Antibody Fv variants against the BTB domain of Kelch-like protein 12

The target is the BTB domain of human Kelch-like protein 12. Its binding site is a largely hydrophobic helical surface, bordered by loops that offer exposed backbone and flanked by acidic side chains.

Target sequence: CDVTLRVEQKDFPAHRIVLAACSDYFCAMFTSELSEKGKPYVDIQGLTASTMEILLDFVYTETVHVTV

Starting Fv: VH: QITLKESGPTLVKPTQTLTLTCTFSGFSLSTASVFVSWIRQPPGKALEWLASIFLLDMTKNNPSLKSRLTVTKDTSKNQVVLTMTNMDPVDTATYYCARADIRDGKYVAFDIWGQGTLVTVSS VL: DIQMTQSPSSLSTSVGDRVTITCRASQDINNRLAWYQQKPGKAPKLLIYAASSLYSGVASRFSGSGSGTDFTFTISSLQPEDVATYFCQQDRSLPFTFGQGTKLEIK

Backbone model:
Amino acid sequence: CDVTLRVEQKDFPAHRIVLAACSDYFCAMFTSELSEKGKPYVDIQGLTASTMEILLDFVYTETVHVTV
Amino acid sequence: QITLKESGPTLVKPTQTLTLTCTFSGFSLSTASVFVSWIRQPPGKALEWLASIFLLDMTKNNPSLKSRLTVTKDTSKNQVVLTMTNMDPVDTATYYCARADIRDGKYVAFDIWGQGTLVTVSS
Amino acid sequence: DIQMTQSPSSLSTSVGDRVTITCRASQDINNRLAWYQQKPGKAPKLLIYAASSLYSGVASRFSGSGSGTDFTFTISSLQPEDVATYFCQQDRSLPFTFGQGTKLEIK
């Protein structure tokens, strides 16, 4: 892992190339914004930690994780 | 009331690129967490999932069609757009957009569908 | 890819009868299965999600059961408005896949 996404004070380790490969949002963040390029941590606003878990499951495992 | 509507051409020639638009009414894509998918149904055959777009513009495409499909979101127009290259007569189908709501960490299957649009691929 | 095998392919029965449709997944999908109703010329309508959860506003005569690979959809007492094609769909993993459908008719 080469980046940590921070959501609601929880840390989600990830890979920049994996995120950028399937997200124009992250692709733009990691290639065009100097303040985000090379930073080990990225704060993500506007979603819950449980929603980030589902999003990362979607990206990394090709599943839609559902908490019961 | 939340509704989805597909729009785009109904007749496409082989090799052409299809562009379909799904327009949302009754809520805003800029303020809602939604999981949106394109799904097609050839006449008399099973539904086939094509692609999905999720939060932060995360997308996944059906591997069998991966290089042919692009899904984008335009929150200013409240739209999700599918582009499918190199159309062939076997791609003749009704194309649907559908959403699943993912709020509070719960996934409900595709609970809202558009009416569908028939796309015929013929010379 | 997870194949969804649905049976029977068609069914003709009487108003008031109990209807049972089965769906089998080619691998374990836990409870990640939905059932849809589709009438001619219309989009699918969600009935059951997570194998057994009744979607809001859906009549209580519809039910689902099963886990793992074998799933059952039941209409406890068939009504005239239930004439349609019924599909299962797994949402365990991408690509999402659908059964071929069961066409339900009234004799």

All structures and effects here are computed rather than measured, with each outcome resting on a model's assessment of the predicted interface. HC and LC denote the binder's heavy and light chains, numbered sequentially rather than by an antibody scheme. Each trial is made from, and compared with, the template, the best design so far.

In the starting design, HC Phe54, Leu56 and Met58 of CDR-H2 cover a patch that includes target Phe26, Leu55 and Phe58. CDR-H3 and the LC reach the target loop running from Glu62 to Val66.

Trial 1, LC p.Arg32Lys in CDR-L1, leaves predicted binding about the same. The arginine rests against target Val66, whereas the lysine hydrogen-bonds to that residue's backbone. Either long, positive side chain appears to suit this edge of the site.

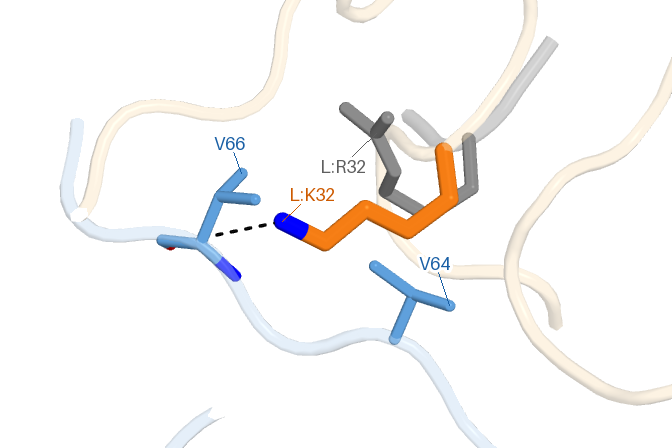
LC p.Arg32Lys beside target Val64 and Val66, with the old side chain gray, the new one orange and target residues blue. These views use one predicted model apiece and draw its polar contacts as dashes; only those that persist from model to model count as bonds in the text.

Trial 2, HC p.Lys60Val in CDR-H2, is predicted to impair binding. The lysine lies along target Phe58 and Val59, hydrogen-bonds to the Val59 backbone and forms a salt bridge with Glu62. Valine only grazes target Glu62, and the pose shifts, suggesting that lysine's reach and charge help hold the Fv in place.

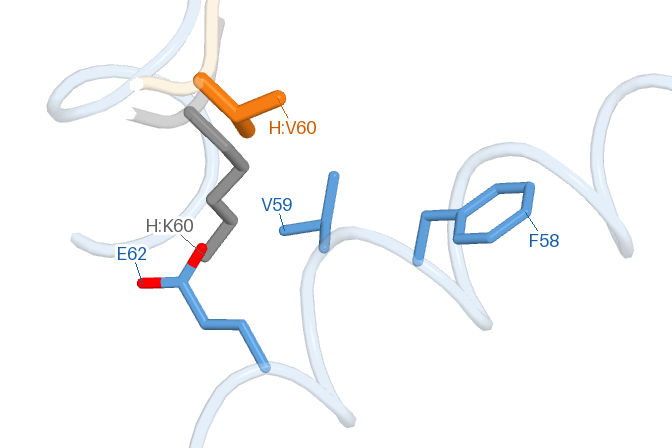
HC p.Lys60Val with target Phe58, Val59 and Glu62.

In trial 3, HC p.Gly105Leu in CDR-H3, the predicted effect is slightly negative. Glycine skims target Ser50, Ile54 and Thr67, while leucine finds no lasting partner and HC Met58 loses part of its packing. The loop may need glycine's small size or flexibility here.

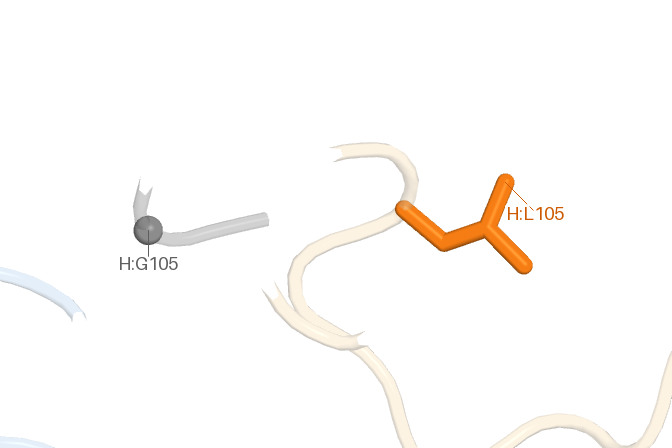
HC p.Gly105Leu, with the old binder laid onto the new pose and no target residue near enough to draw.

Trial 4, HC p.Thr59Gln in CDR-H2, is computed to be about neutral. Both residues make the same backbone-to-backbone hydrogen bond with target Cys22, an interaction that needs no particular side chain.

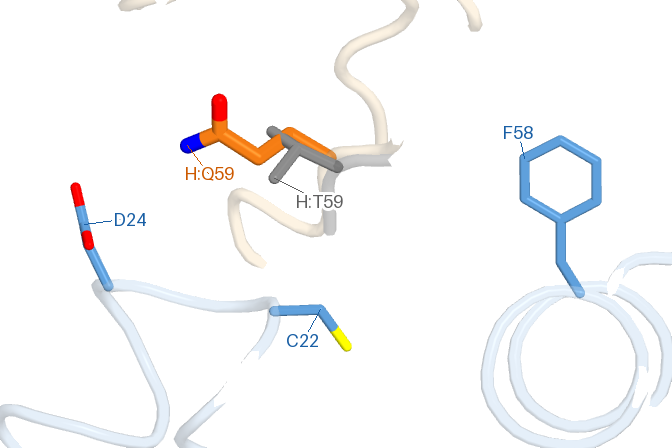
HC p.Thr59Gln with target Cys22, Asp24 and Phe58.

With HC p.Thr59Arg, trial 5 is slightly more likely to bind, by the model. Arginine keeps the backbone bond to target Cys22 and adds a salt bridge to Asp24, which plausibly supplies the small gain. This variant becomes the template.

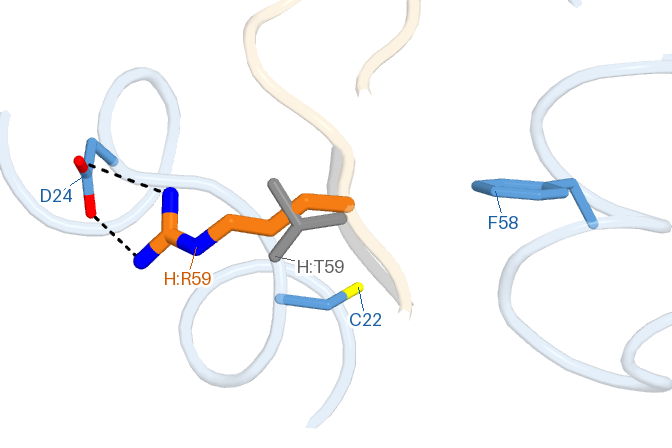
HC p.Thr59Arg with target Cys22, Asp24 and Phe58.

Trial 6 pairs HC p.Asp57Lys in CDR-H2 with HC p.Tyr107Leu in CDR-H3, and predicted binding hardly changes. Lysine settles against target Asp24, which the aspartate only brushes, and leucine takes over tyrosine's contact with target Val64. The better charge match may be offset as HC Met58 and Lys60 lose contact with target Phe58.

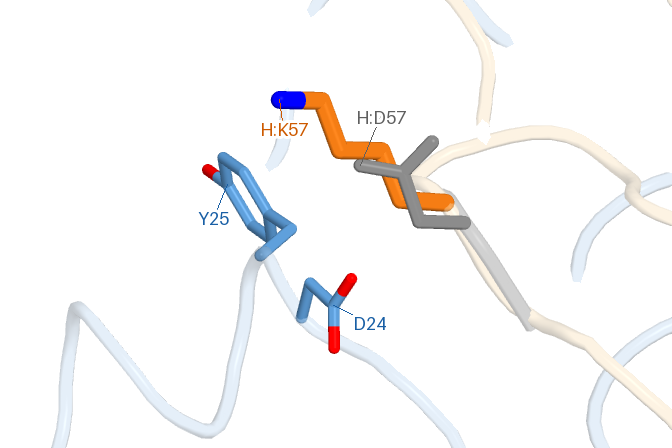
HC p.Asp57Lys with target Asp24 and Tyr25.

Trial 7 combines HC p.Leu56Phe with HC p.Tyr107Leu and is expected to bind about as well as the template. Phenylalanine retains leucine's contacts with target Tyr25, Phe26 and Leu55 and extends to Ile44 and Leu47, while HC Leu107 still meets target Val64. HC Phe35 and Met58 leave target Phe58, so packing seems mainly to be redistributed.

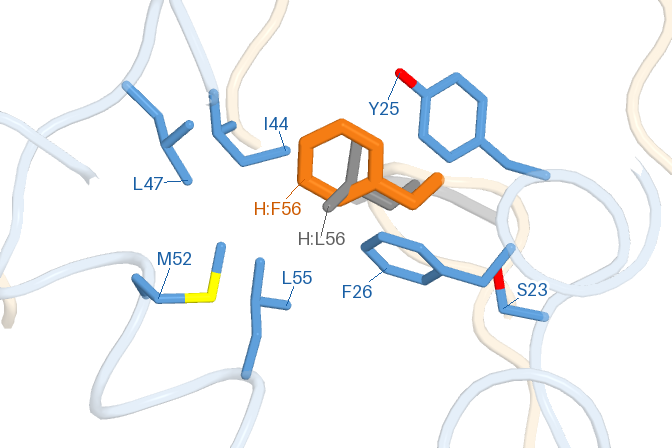
HC p.Leu56Phe among target Tyr25, Phe26, Ile44, Leu47 and Leu55.

Trial 8, HC p.Leu56Ala with HC p.Gly105Asp, is computed to be strongly unfavorable. The mutations trim a side chain lying against target Tyr25, Phe26 and Leu55 and introduce a charge where glycine approaches target Ile54. The model cannot place this Fv reliably, so its contacts are unknown, and this trial alone cannot apportion the loss.

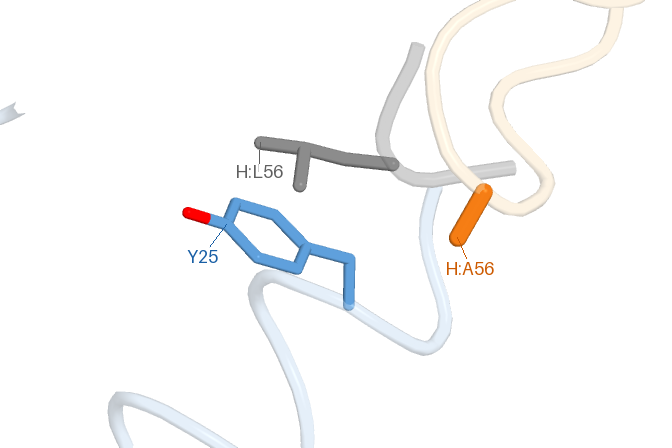
HC p.Leu56Ala near target Tyr25, with the old binder laid onto the new pose.

Trial 9 makes HC p.Leu56Ala alone, with essentially no predicted effect. Alanine gives up leucine's steady contacts, but HC Phe35, Phe54 and Leu55 find new hydrophobic partners, which may compensate. The loss in trial 8 therefore points to HC Asp105, alone or in combination with the alanine.

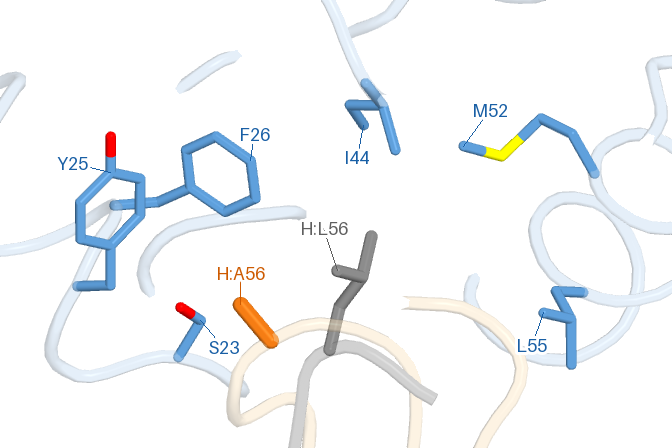
HC p.Leu56Ala with target Ser23, Tyr25, Phe26 and Leu55.

In trial 10, HC p.Phe35Ile in CDR-H1 and HC p.Arg59Tyr leave the design about as likely to bind, by the model. Isoleucine loses phenylalanine's contact with target Phe58. Tyrosine keeps the backbone bond to target Cys22 and trades the Asp24 salt bridge for packing against Cys22 and a hydrogen bond to the Ala21 backbone, perhaps balancing the losses.

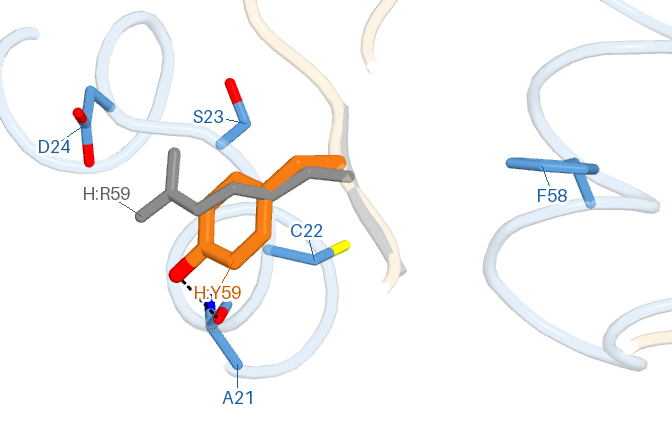
HC p.Arg59Tyr with target Ala21, Cys22 and Asp24.

Trial 11, HC p.Phe35Asp with HC p.Arg59Asn, is expected to be a weaker binder. Aspartate does not replace the ring's contact with target Phe58, and asparagine keeps only the backbone bond to target Cys22. Since trial 10 tolerates losing both the ring and the salt bridge, the cost may come from a charge beside a hydrophobic surface, or from the absence of tyrosine's added contacts.

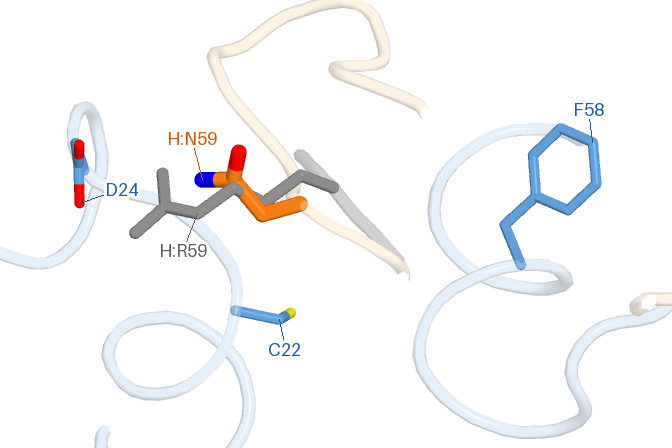
HC p.Arg59Asn with target Cys22, Asp24 and Phe58.

For trial 12, HC p.Leu56Gly with HC p.Asp57Asn, the predicted effect is large and negative. No dependable pose emerges to show what replaces the contacts around target Tyr25 and Phe26. Because alanine is tolerated at HC 56, lost leucine packing seems an insufficient explanation. Glycine may loosen CDR-H2, although the asparagine could also contribute.

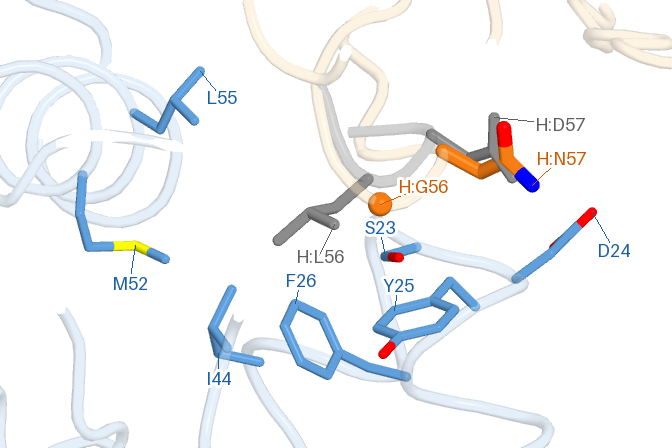
HC p.Leu56Gly and p.Asp57Asn with target Ser23, Asp24, Tyr25 and Phe26.

Trial 13 introduces HC p.Asp104Ser and HC p.Tyr107Ile in CDR-H3, and computed binding stays level. Serine loses only a faint contact with target Ser50. Isoleucine reaches target Ile54 and Val66 as well as Val64, but LC Arg92 and Phe96 lose their interactions with target Val64, possibly cancelling the gain.

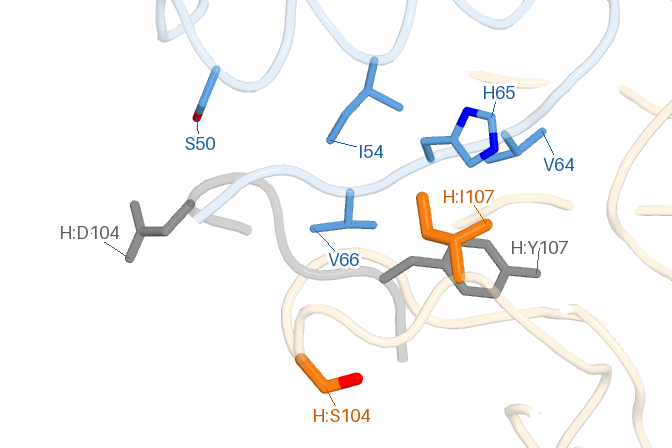
HC p.Tyr107Ile and p.Asp104Ser with target Ser50, Ile54, Val64 and Val66.

Trial 14, HC p.Leu55Val with HC p.Asp57Lys in CDR-H2, is predicted to improve binding. Valine fits against target Leu47, Thr51 and Leu55, which the leucine only skims. Lysine stays peripheral, like the aspartate, but removes a negative charge near target Asp24. Closer packing and better electrostatics may both help, and neither mutation is tested alone. Both enter the template.

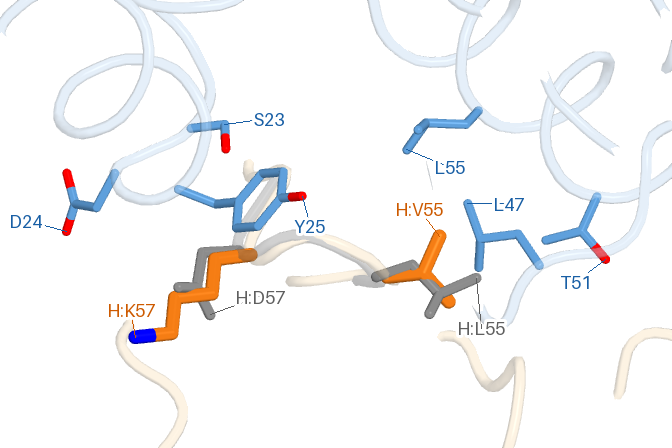
HC p.Leu55Val and p.Asp57Lys with target Asp24, Leu47, Thr51 and Leu55.

Trial 15, HC p.Ser33Asp in CDR-H1, is less likely to bind, by the model. Serine lightly touches target Leu47 and Thr51, whereas aspartate presses against them, and HC Phe35 loses target Phe58 and Val64. The likely cost is a carboxylate partly shielded from water beside a nonpolar side chain.

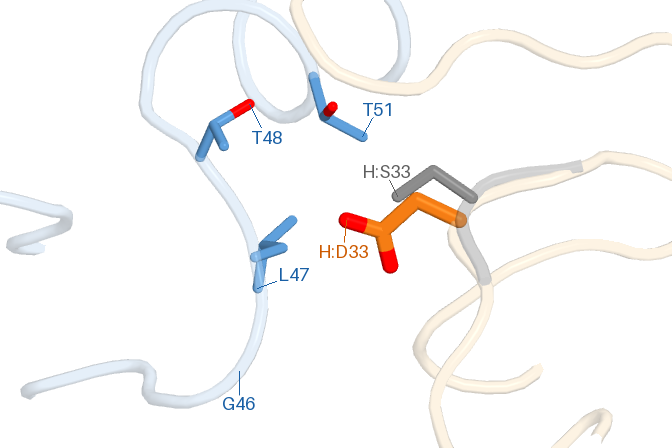
HC p.Ser33Asp with target Gly46, Leu47, Thr48 and Thr51.

Trial 16 combines HC p.Ser33Tyr with HC p.Met58Glu and is expected to be a far weaker binder. In the template, the methionine spans target Cys22, Ser23, Phe26, Leu55, Phe58 and Val59. The variant's placement is too uncertain to assign contacts. A charge in this mostly hydrophobic patch is a plausible cause, but the bulky tyrosine may also interfere.

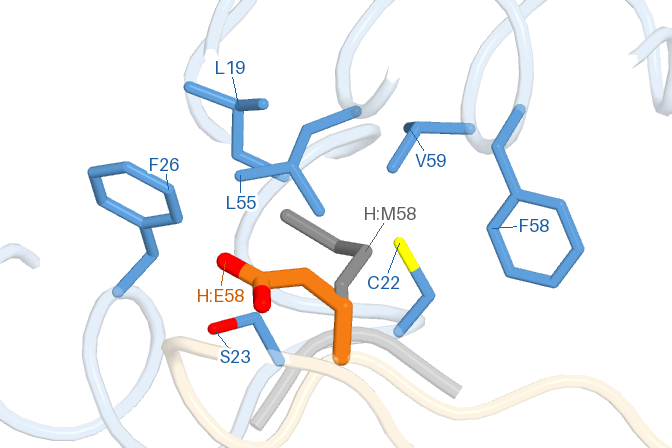
HC p.Met58Glu among target Cys22, Phe26, Leu55, Phe58 and Val59.

Trial 17, HC p.Leu56Val with HC p.Tyr107Trp, is computed to be favorable. Valine keeps the backbone hydrogen bond to target Ser23 and the contacts with Tyr25 and Phe26, exchanging Leu47 and Leu55 for Ile44. Where tyrosine meets only target Val64, tryptophan also covers Ile54, Leu55, Phe58 and Val66, and its backbone bonds to that of Val68. The broad indole ring appears to bridge the target's helix and loop, although its contribution cannot be separated from the valine's. Both mutations are carried forward.

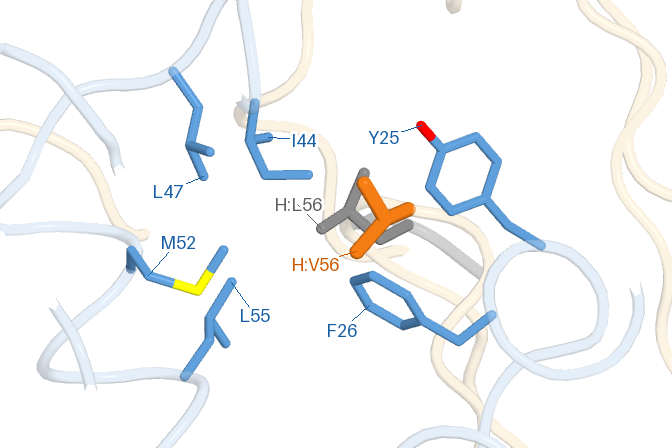
HC p.Leu56Val with target Tyr25, Phe26, Ile44, Leu47 and Leu55.

In trial 18, HC p.Ala32Ser in CDR-H1 with HC p.Arg59Thr, the predicted effect is negligible. Serine loses alanine's backbone bond to target Gly46 and its packing there and on Leu47, though HC Ser33 gains a bond to target Gly46. Threonine drops the salt bridge to target Asp24 but hydrogen-bonds further to the Cys22 backbone, consistent with the bridge being a minor, replaceable asset.

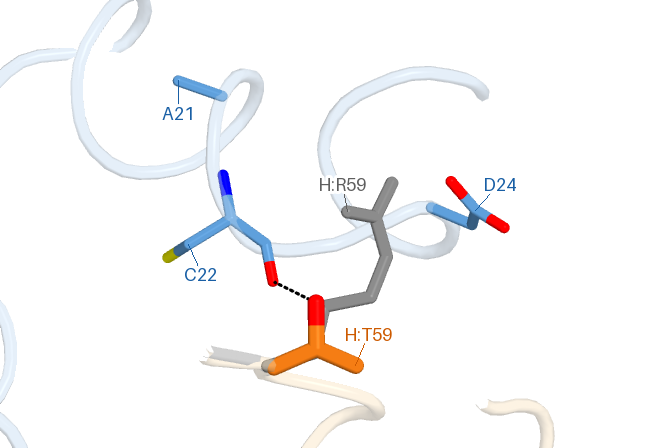
HC p.Arg59Thr with target Ala21, Cys22 and Asp24.

Trial 19, LC p.Ser93Lys with LC p.Leu94Lys in CDR-L3, is predicted to impair binding severely. In the template, the serine hydrogen-bonds to target Thr63, while the leucine lies against target Phe58 and Glu62 and pairs with the Glu62 backbone. The variant yields no trustworthy pose. Adjacent long, charged side chains probably disrupt this close fit despite the nearby acid, but their separate effects are unknown.

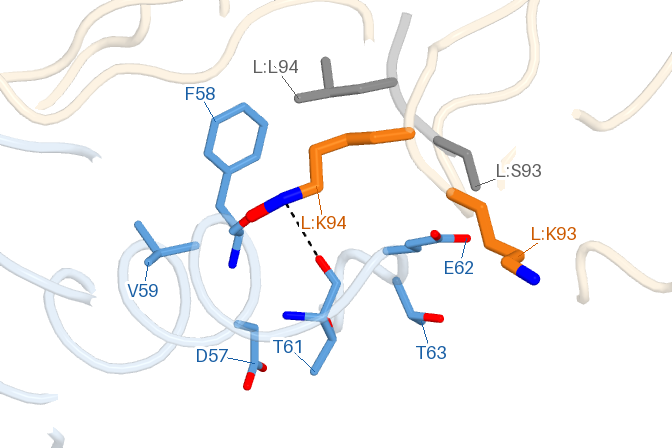
LC p.Leu94Lys and p.Ser93Lys with target Phe58, Glu62 and Thr63.

The best design overall is that of trial 17, carrying HC p.Leu55Val, p.Leu56Val, p.Asp57Lys, p.Thr59Arg and p.Tyr107Trp. By the model, it is far more likely to bind than the starting design, and its interface is predicted with moderate confidence.

Final Fv: VH: QITLKESGPTLVKPTQTLTLTCTFSGFSLSTASVFVSWIRQPPGKALEWLASIFVVKMRKNNPSLKSRLTVTKDTSKNQVVLTMTNMDPVDTATYYCARADIRDGKWVAFDIWGQGTLVTVSS VL: DIQMTQSPSSLSTSVGDRVTITCRASQDINNRLAWYQQKPGKAPKLLIYAASSLYSGVASRFSGSGSGTDFTFTISSLQPEDVATYFCQQDRSLPFTFGQGTKLEIK

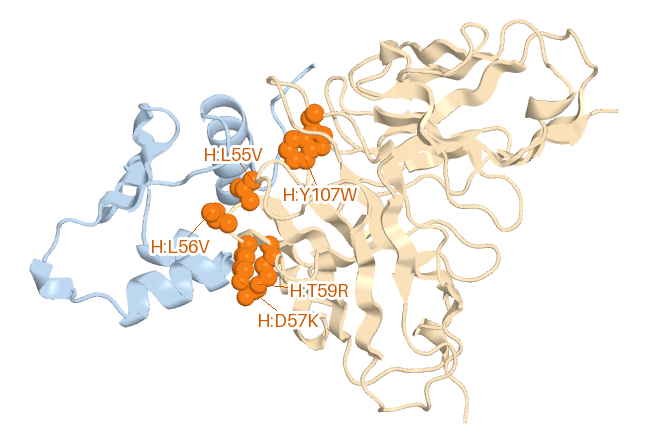
The final complex, with the target pale blue, the binder pale orange and side chains that differ from the start as orange spheres.

The predictions favor a binder that covers target Phe26, Leu55, Phe58 and their neighbors with nonpolar side chains. In the best design these are aromatic rings at HC 35 and 54, methionine at HC 58, compact valines at HC 55 and 56, tryptophan at HC 107 and leucine at LC 94. Support for the valines and tryptophan comes from paired mutations, and HC 56 accepts several sizes. At the rim, the predictions favor lysine at HC 60 facing target Glu62 and, more weakly, positive residues at HC 57 and 59 near target Asp24. Backbone hydrogen bonds to target Cys22 and to the loop from Glu62 to Val68 secure the modelled edges.

The predictions argue against a short nonpolar residue at HC 60, aspartate at HC 33 and replacing the glycine at HC 105. On the less direct evidence of paired mutations, they also disfavor acids at HC 35 and 58, glycine at HC 56 and lysines at LC 93 and 94. Added contacts at one position often bring no predicted gain when packing is lost elsewhere.